# Editing a nanobody against LafX

The target is LafX from Aeromonas simiae, possibly a single domain of it: MKLNEHQAKVGQQLRALSQRLLIQARNGGWSAVQALDVTLAATARRLAKDPELWQALEPVRQIIRAEHAEARELCRIEMERSLKVWQAMRRQSEGLRAYEEVAGI

The starting nanobody, numbered sequentially along its chain: QVQLQESGGGVVGPGGSLRLACAFSGRTSSIIIVAWFRQTPGEERDFVAAIHFLADTTSYGDFVEGRFTITRDNAKNTVNLQMNFLKPEDTADYYCAALVVGGGGGYETYWGQGTQVTVSS

Predicted structure:
């Protein structure tokens, strides 16, 4: 189905936001990912109020769903990894203190 | 890279309050955790509080006992530490630190210069 000029422009806007979000997620720009996610969600919510437009955008929305799923998985991996690094650093400090108490130093 | 600067330290009586700020600049979009530590000369650092920017979670050292609150202000690029019911034992240099995602998936740690908090009896 061919998009009219308005629908094509709106689809391109959504794609640009999604692509920027994924690029930032791949590069560790998490503050930008969060800001872009808010913007993408608000934009999609506004467009979804027009059922004809929203249905016409389905091919674009499928691409965006895949890109957003990748970004979410990268985010999950990042949270898991960073928490482990943080916990290891904190345990090292706390473990050293606990050893001193046990050893009577 | 990332630059951190603490402010808000000073002298206060027991039971008083202070609010520390950690302002960050530079490549701030890659900050993942900001934390406060404190240190007395000749002693090891004590963990005070941390906020994880992605998980949106906070944690505190046991000695805090609910007296301190760490918050993030995205508009100002700051993390703040509200310290209430201060005790002489809280006297220390307070440092903020940031865990930053580096290239290749590694992490880099940046430290501020510290701000002195003195609680005089």
């Amino acid at each position: 189905m061919k998009l009219n000029e308005h629908q094509a422009k709106v689809g391109q806007q959504l794609r640009a936001l999604s692509q920027r979000l994924l690029i930032q997620a791949r590069n560790g720009g998490w503050s930008a990912v969060q800001a872009l996610d808010v913007t993408l969600a608000a934009t999609a919510r506004r467009l979804a109020k027009d059922p004809e437009l929203w249905q016409a955008l389905e091919p674009v929305r499928q691409i965006i769903r895949a890109e957003h799923a990748e970004a979410r998985e990268l985010c999950r991996i990042e949270m898991e990894r960073s928490l482990k690094v943080w916990q290891a650093m904190r345990r090292q400090s706390e473990g050293l203190r606990a050893y001193e108490e046990v050893a009577g130093i | 890279q990332v630059q951190l600067q603490e402010s808000g330290g000073g002298v206060v009586g027991p039971g008083g309050s202070l609010r520390l700020a950690c302002a960050f600049s530079g490549r701030t979009s890659s900050i993942i955790i900001v934390a406060w530590f404190r240190q007395t000369p000749g002693e090891e650092r004590d963990f005070v509080a941390a906020i994880h920017f992605l998980a949106d979670t906070t944690s505190y050292g046991d000695f805090v006992e609910g007296r301190f609150t760490i918050t993030r202000d995205n508009a100002k690029n700051t993390v703040n530490l509200q310290m209430n019911f201060l005790k002489p034992e809280d006297t220390a240099d307070y440092y903020c630190a940031a865990l930053v995602v580096g290239g290749g998936g590694g992490y880099e740690t940046y430290w501020g210069q510290g701000t002195q908090v003195t609680v005089s009896s």

All structures and effects described here were computed, not measured, and may not reflect real binding.

## 1. G105P and Y107I

The binder was modified through G105P and Y107I, both in CDR3, and its predicted affinity fell sharply. No reliable binding pose emerged. Binder Tyr107 had lain against the target's Glu78, Arg81, Ser82 and Val85, hydrogen bonding to Glu78 and the Ser82 backbone. Isoleucine cannot make those side-chain bonds, and proline may have constrained the loop where glycine had only grazed the target's Arg81.

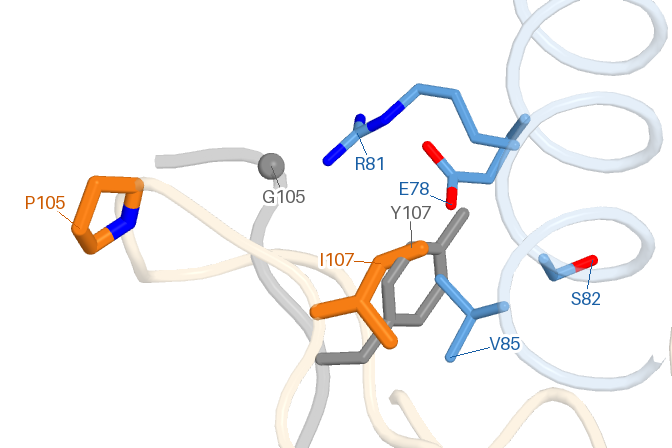
Y107I and G105P near target Glu78, Arg81, Ser82 and Val85, with old side chains gray, new ones orange and target residues blue. Throughout, dashed lines are the polar contacts of just the one model drawn; the text follows the consensus of the predictions, so the two can differ.

## 2. A35M and G105M

Checked in silico, A35M and G105M looked like a downgrade. The binder could not be placed with confidence. Its Ala35, in CDR1, had rested against the target's Trp86, where methionine may have been too long, though the added bulk at binder position 105 could also have mattered.

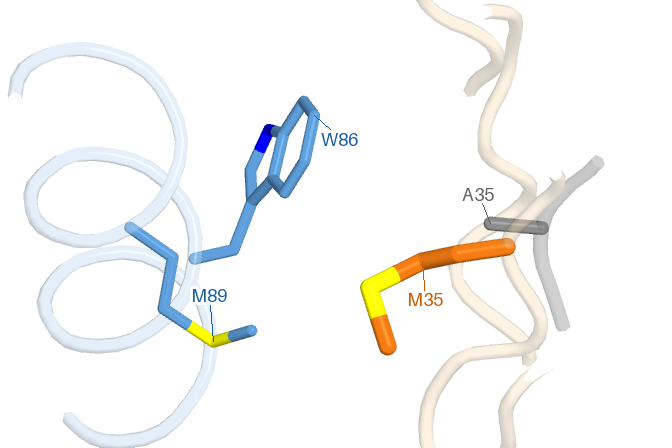
A35M beside target Trp86 and Met89.

## 3. S30K and T57I

S30K in CDR1 and T57I in CDR2 improved predicted binding, and this variant became the running best. Serine had only brushed the target's Gly28, whereas lysine hydrogen bonded to its Asn27 backbone. Isoleucine, a plausible partner for an aromatic ring, settled against the target's Trp86 where threonine had made no lasting contact.

The pose also shifted. Binder Ala35, Phe37 and Phe47 left the target's Trp86, while binder His52 joined it, and binder Ile33 and Phe37 reached the target's Met89 and Leu96, respectively. Neither edit could be credited alone.

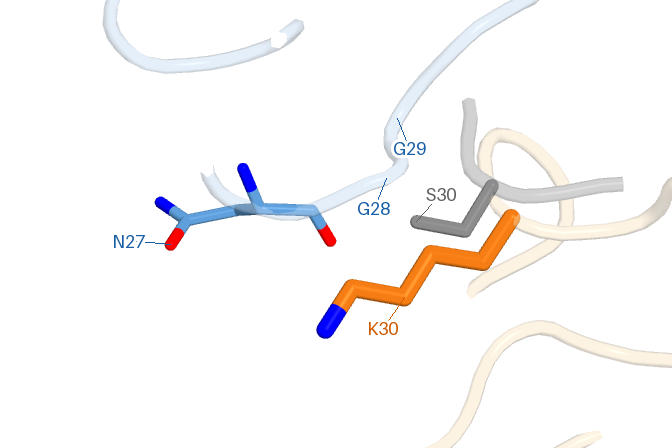
S30K beside target Asn27, Gly28 and Gly29.

## 4. S29T, K30Q and D56G

The computed outcome of S29T, K30Q and D56G was a gain in binding, and all three were carried forward. Binder Thr29 kept serine's contact with the target's Gly29 and its backbone bonds to Trp30 and Ser31, and also reached Ala32. Binder Gln30 preserved the bond to the target's Asn27 backbone and added contact with Gly28. A closer fit to this target loop may have helped. Binder position 56 had no stable contact before or after.

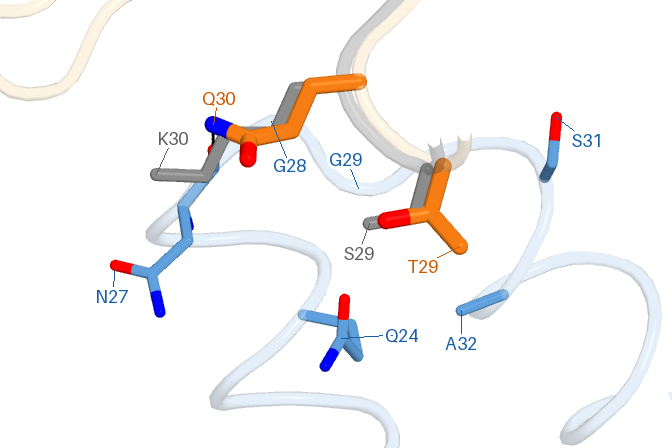
S29T and K30Q beside target Asn27, Gly28, Gly29, Ser31 and Ala32.

## 5. I51Y and Y107L

Predicted affinity for the variant with I51Y and Y107L went down. The binder adopted a different pose. In the running best, its Tyr107 hydrogen bonded to the target's Glu78, Arg81 and Ser82 backbone, and also touched Val85 and Ala103. Leucine, with no polar group on its side chain, lay against the target's Trp30 instead. Binder position 51, in CDR2, merely traded a glancing contact with the target's Trp86 for one with Met79.

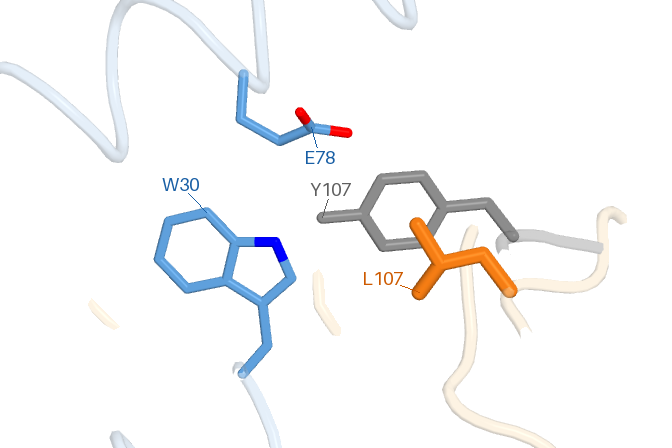
Y107L near target Trp30 and Glu78, with the old binder laid onto the new pose.

## 6. I51T, S59G and Y107R

I51T, S59G and Y107R amounted to a large downgrade in modelled binding. In an altered pose, binder Arg107 formed a salt bridge with the target's Glu78, but tyrosine's broad contact was gone. Binder Ser59 had touched the target's Trp86 and hydrogen bonded to Arg90. Glycine, lacking the hydroxyl, only skimmed the target's Met79, as did binder Thr51.

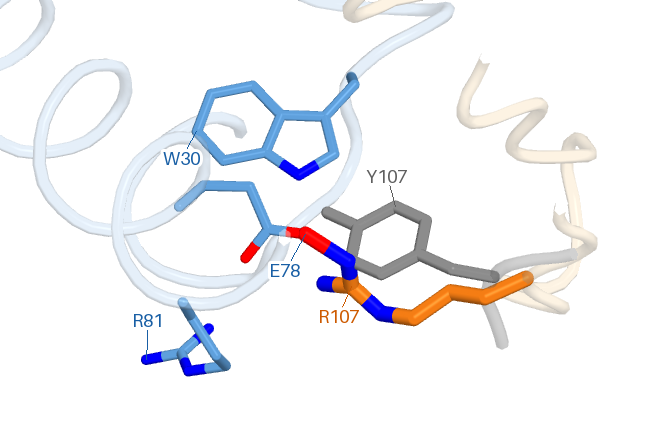
Y107R near target Trp30, Glu78 and Arg81, with the old binder laid onto the new pose.

## 7. T28I, L99I and G105A

With T28I, L99I and G105A, the binder's predicted affinity held steady, and the running best stood. Binder Ile28 gained a faint contact with the target's Ser31. In CDR3, Ile99 kept leucine's contact with the target's Tyr99 but lost Val85, and Ala105 lost glycine's backbone bond to the target's Arg81. Binder Ala50 also left the target's Met89. These losses apparently cost little or were offset.

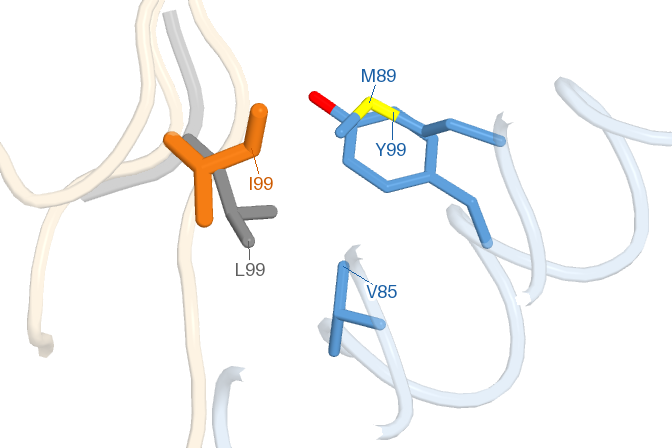
L99I near target Val85, Met89 and Tyr99.

## 8. L99I and G105A

Tested in silico without the edit at position 28, L99I and G105A looked like a wash and were not kept. Binder Ile99 only grazed the target's Val85 and Met89, while binder Ala105 retained the backbone bond to the target's Arg81. Both positions seemed to tolerate a modest change.

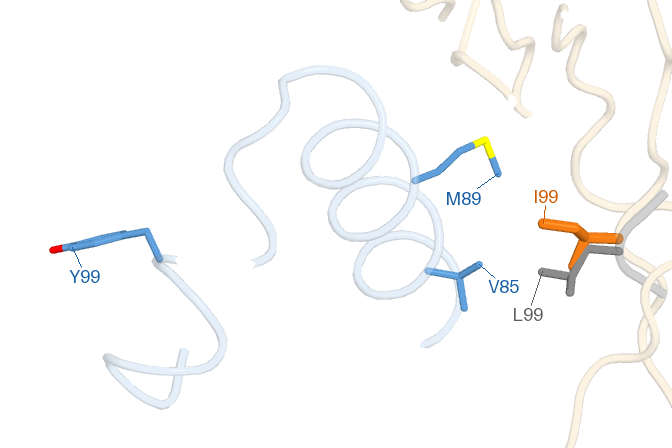
L99I beside target Val85, Met89 and Tyr99.

## 9. A55S, S59N and Y107R

A55S, S59N and Y107R greatly weakened predicted binding. No dependable pose was found. Serine put a polar group where binder Ala55 had met the target's hydrophobic Met79, and asparagine enlarged the residue that had bonded to the target's Arg90. Arginine again removed the binder's Tyr107 ring. Any of these could have contributed.

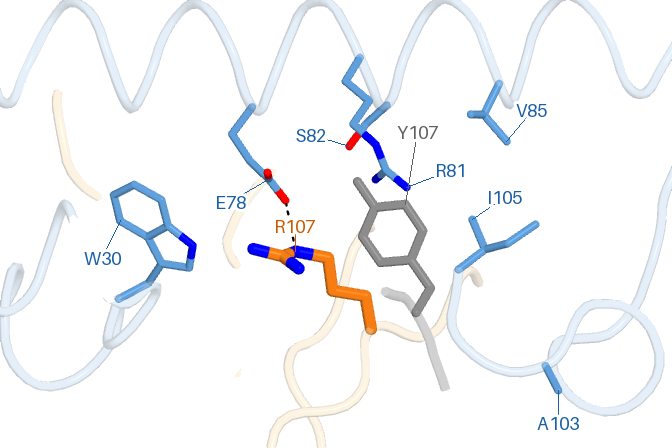
Y107R near target Glu78, Arg81, Ser82 and Val85.

## 10. G105I and Y107W

The modelled outcome of G105I and Y107W was a large loss of binding. The binder's placement became uncertain. Tryptophan is aromatic but larger than tyrosine and lacks its hydroxyl, so it may have fitted poorly among the target's Glu78, Arg81 and Ser82. Isoleucine also added far more bulk at binder position 105 than the tolerated alanine had.

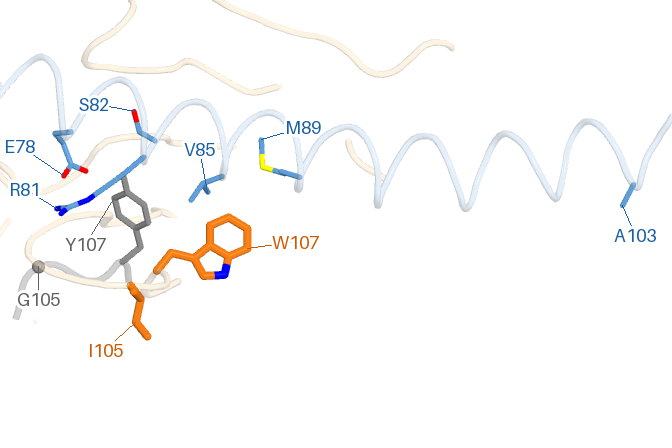
Y107W and G105I near target Glu78, Arg81, Ser82 and Val85.

## 11. L54F, S59T and V101A

Expected affinity for the variant with L54F, S59T and V101A dropped steeply. Binder Leu54, in CDR2, had nestled among the target's Trp30, Cys75, Glu78 and Met79. In a different pose, phenylalanine kept Trp30 and Cys75 but otherwise met another patch of the target, including Val33, His68 and Arg72. The ring may have been too large for the original site.

Binder Thr59 lay against the target's Met79, without serine's bond to Arg90. Binder Ala101 gave up valine's contact with the target's Gly28 and just brushed Ser31.

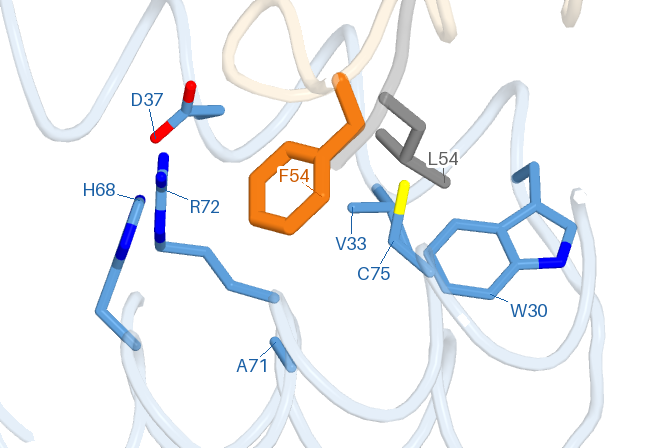
L54F near target Trp30, Val33, His68, Arg72 and Cys75, with the old binder laid onto the new pose.

## 12. L54V and Y107R

Together, L54V and Y107R were a major downgrade to predicted binding. The pose changed, and the shorter binder Val54 left leucine's site for the target's Gln34. Binder Arg107 paired with the target's Glu78 but sat close to its Arg81. Repulsion between these positive charges may have added to the cost of losing tyrosine.

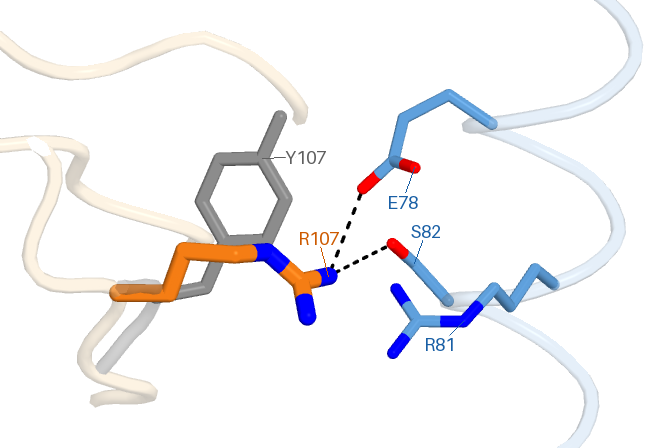
Y107R near target Glu78, Arg81 and Ser82, with the old binder laid onto the new pose.

## 13. Q30A and L99M

When the binder received Q30A and L99M, its computed affinity fell. Alanine lost glutamine's bond to the target's Asn27 backbone and made only light contact with Gly28 and Gly29, although binder Arg27 picked up a bond to that backbone. Binder Met99 kept leucine's contacts with the target's Val85 and Tyr99, while binder Ile33 lost the target's Met89. The shortened side chain at position 30 was the likelier cause, but it was not tested alone.

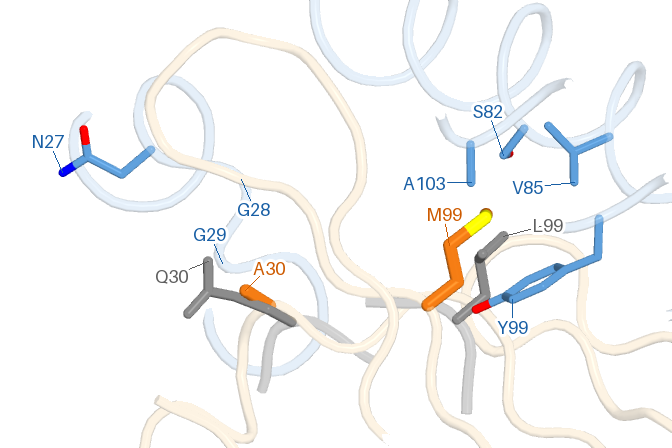
L99M and Q30A near target Asn27, Gly28, Gly29, Val85 and Tyr99.

## 14. I32L and Y107F

Evaluated in silico, I32L and Y107F looked like a severe downgrade. Binder Phe107 still lay against the target's Glu78, Arg81, Ser82 and Val85, but the hydrogen bonds and the Ala103 contact vanished. Since phenylalanine differs from tyrosine only by a hydroxyl, the ring alone seemed insufficient. However, binder position 32 also swapped the target's Ser82 for Trp30, and binder Thr29 gained contact with the target's Ser31, so the hydroxyl's role was not isolated.

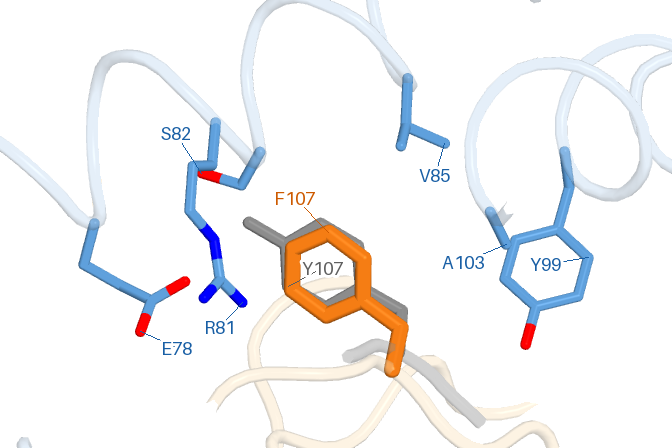
Y107F near target Glu78, Arg81, Ser82 and Val85.

## 15. T28V, T29D and Q30H

The CDR1 edits T28V, T29D and Q30H strengthened predicted binding, giving a new running best. Binder Asp29 kept threonine's contacts and backbone bonds and also packed against the target's Ser31, which binder Val28 now touched lightly. Binder His30 retained the bond to the target's Asn27 backbone and covered Gly29 as well as Gly28. Glycines leave the backbone exposed, which may have suited histidine's flat, polar ring. Meanwhile, binder Ile32 moved from the target's Glu78 and Ser82 to Trp30.

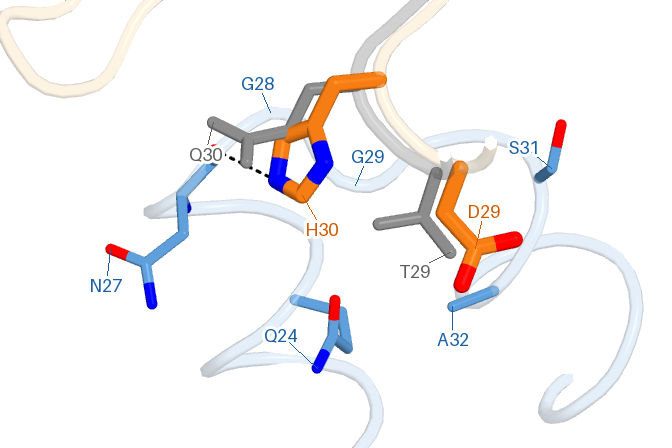
T29D and Q30H beside target Asn27, Gly28, Gly29, Ser31 and Ala32.

## 16. D29L, H52R and L99F

The predicted outcome of D29L, H52R and L99F was a heavy loss of binding. No trustworthy pose remained. Leucine replaced the compact, polar binder Asp29 beside the target's loop. Binder His52 had hydrogen bonded to the target's Ser82 and leaned on Trp86, a fit that the longer arginine might not reproduce. Phenylalanine at binder position 99 may have crowded the target's Val85.

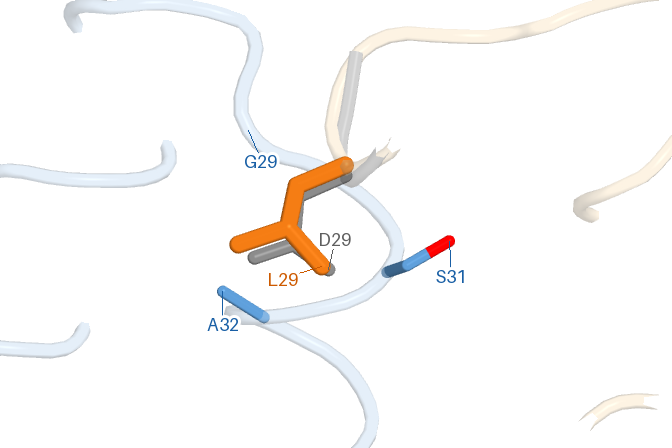
D29L near target Gly29, Ser31 and Ala32, with the variant laid onto the earlier design's pose.

## 17. V28T, I33L and V101F

Modelled affinity for the variant with V28T, I33L and V101F went far down. No clear pose was obtained. Binder Val28 had hardly contacted the target, and threonine had served there before. More plausibly, leucine disturbed binder Ile33's fit against the target's Trp86, or phenylalanine was too bulky where binder Val101 had met the target's Gly28.

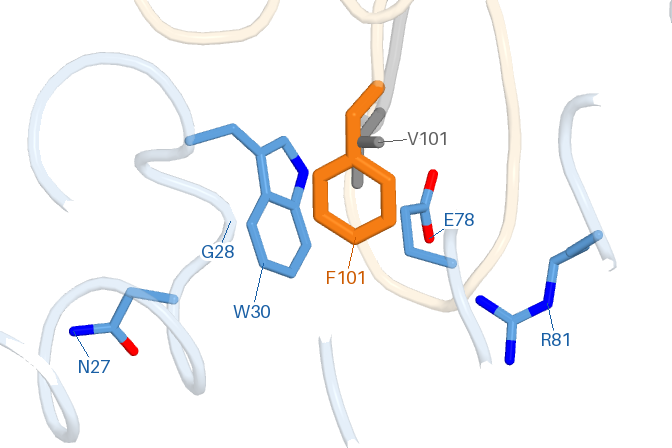
V101F near target Asn27, Gly28, Trp30, Glu78 and Arg81.

## 18. V28S, D29F and A50L

V28S, D29F and A50L added up to a large downgrade in expected binding. The binder again had no well-defined pose. Serine replaced a peripheral valine, while phenylalanine put a large ring where the binder's backbone had paired with the target's Trp30 and Ser31. Leucine may have overfilled binder Ala50's space against the target's Trp86 and Met89.

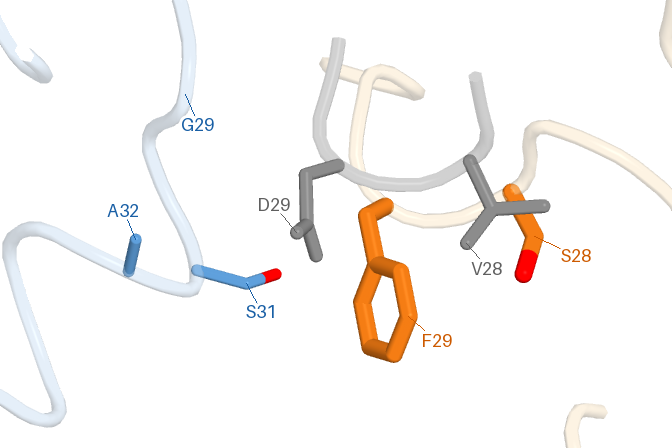
D29F and V28S near target Gly29, Ser31 and Ala32.

## The resulting design

Variant 15 was the best overall, with a confidently modelled interface and far better predicted binding than the start. It carried T28V, S29D, S30H, D56G and T57I.

Its sequence: QVQLQESGGGVVGPGGSLRLACAFSGRVDHIIIVAWFRQTPGEERDFVAAIHFLAGITSYGDFVEGRFTITRDNAKNTVNLQMNFLKPEDTADYYCAALVVGGGGGYETYWGQGTQVTVSS

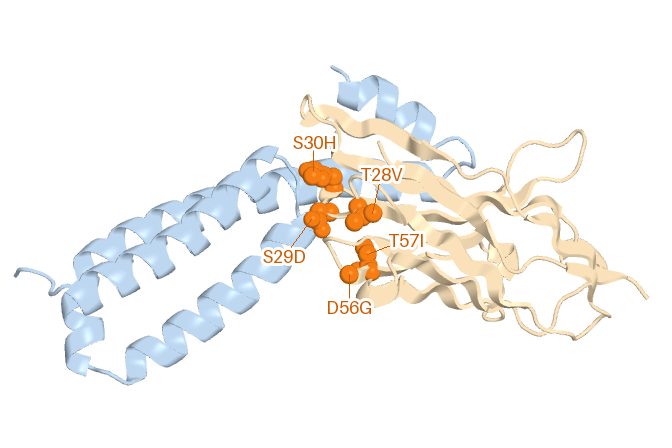
The whole final complex, with the target pale blue, the binder pale orange and side chains that differ from the start as orange spheres.

## What LafX wants from a binder

Because edits always came in groups, these preferences are inferences. Along the target's Asn27 to Ala32, the predictions favor a CDR1 that pairs backbone to backbone, with a compact polar residue such as aspartate at binder position 29. At binder position 30, they favor a side chain able to hydrogen bond to the target's Asn27 backbone, such as histidine.

On the target's helices, they favor binder Tyr107, whose ring and hydroxyl suit Glu78, Arg81, Ser82 and Val85. Every variant that replaced it fared worse. They also favor binder Leu54 among the target's Trp30, Cys75, Glu78 and Met79, and nonpolar binder residues Ile33, Ala50 and Ile57 around the target's Trp86. Binder His52 and Ser59 supply hydrogen bonds to the target's Ser82 and Arg90, respectively.

The predictions argue against replacing binder Tyr107, resizing binder Leu54, trimming position 30 to alanine, or adding much bulk at binder positions 29, 35, 50, 101 and 105.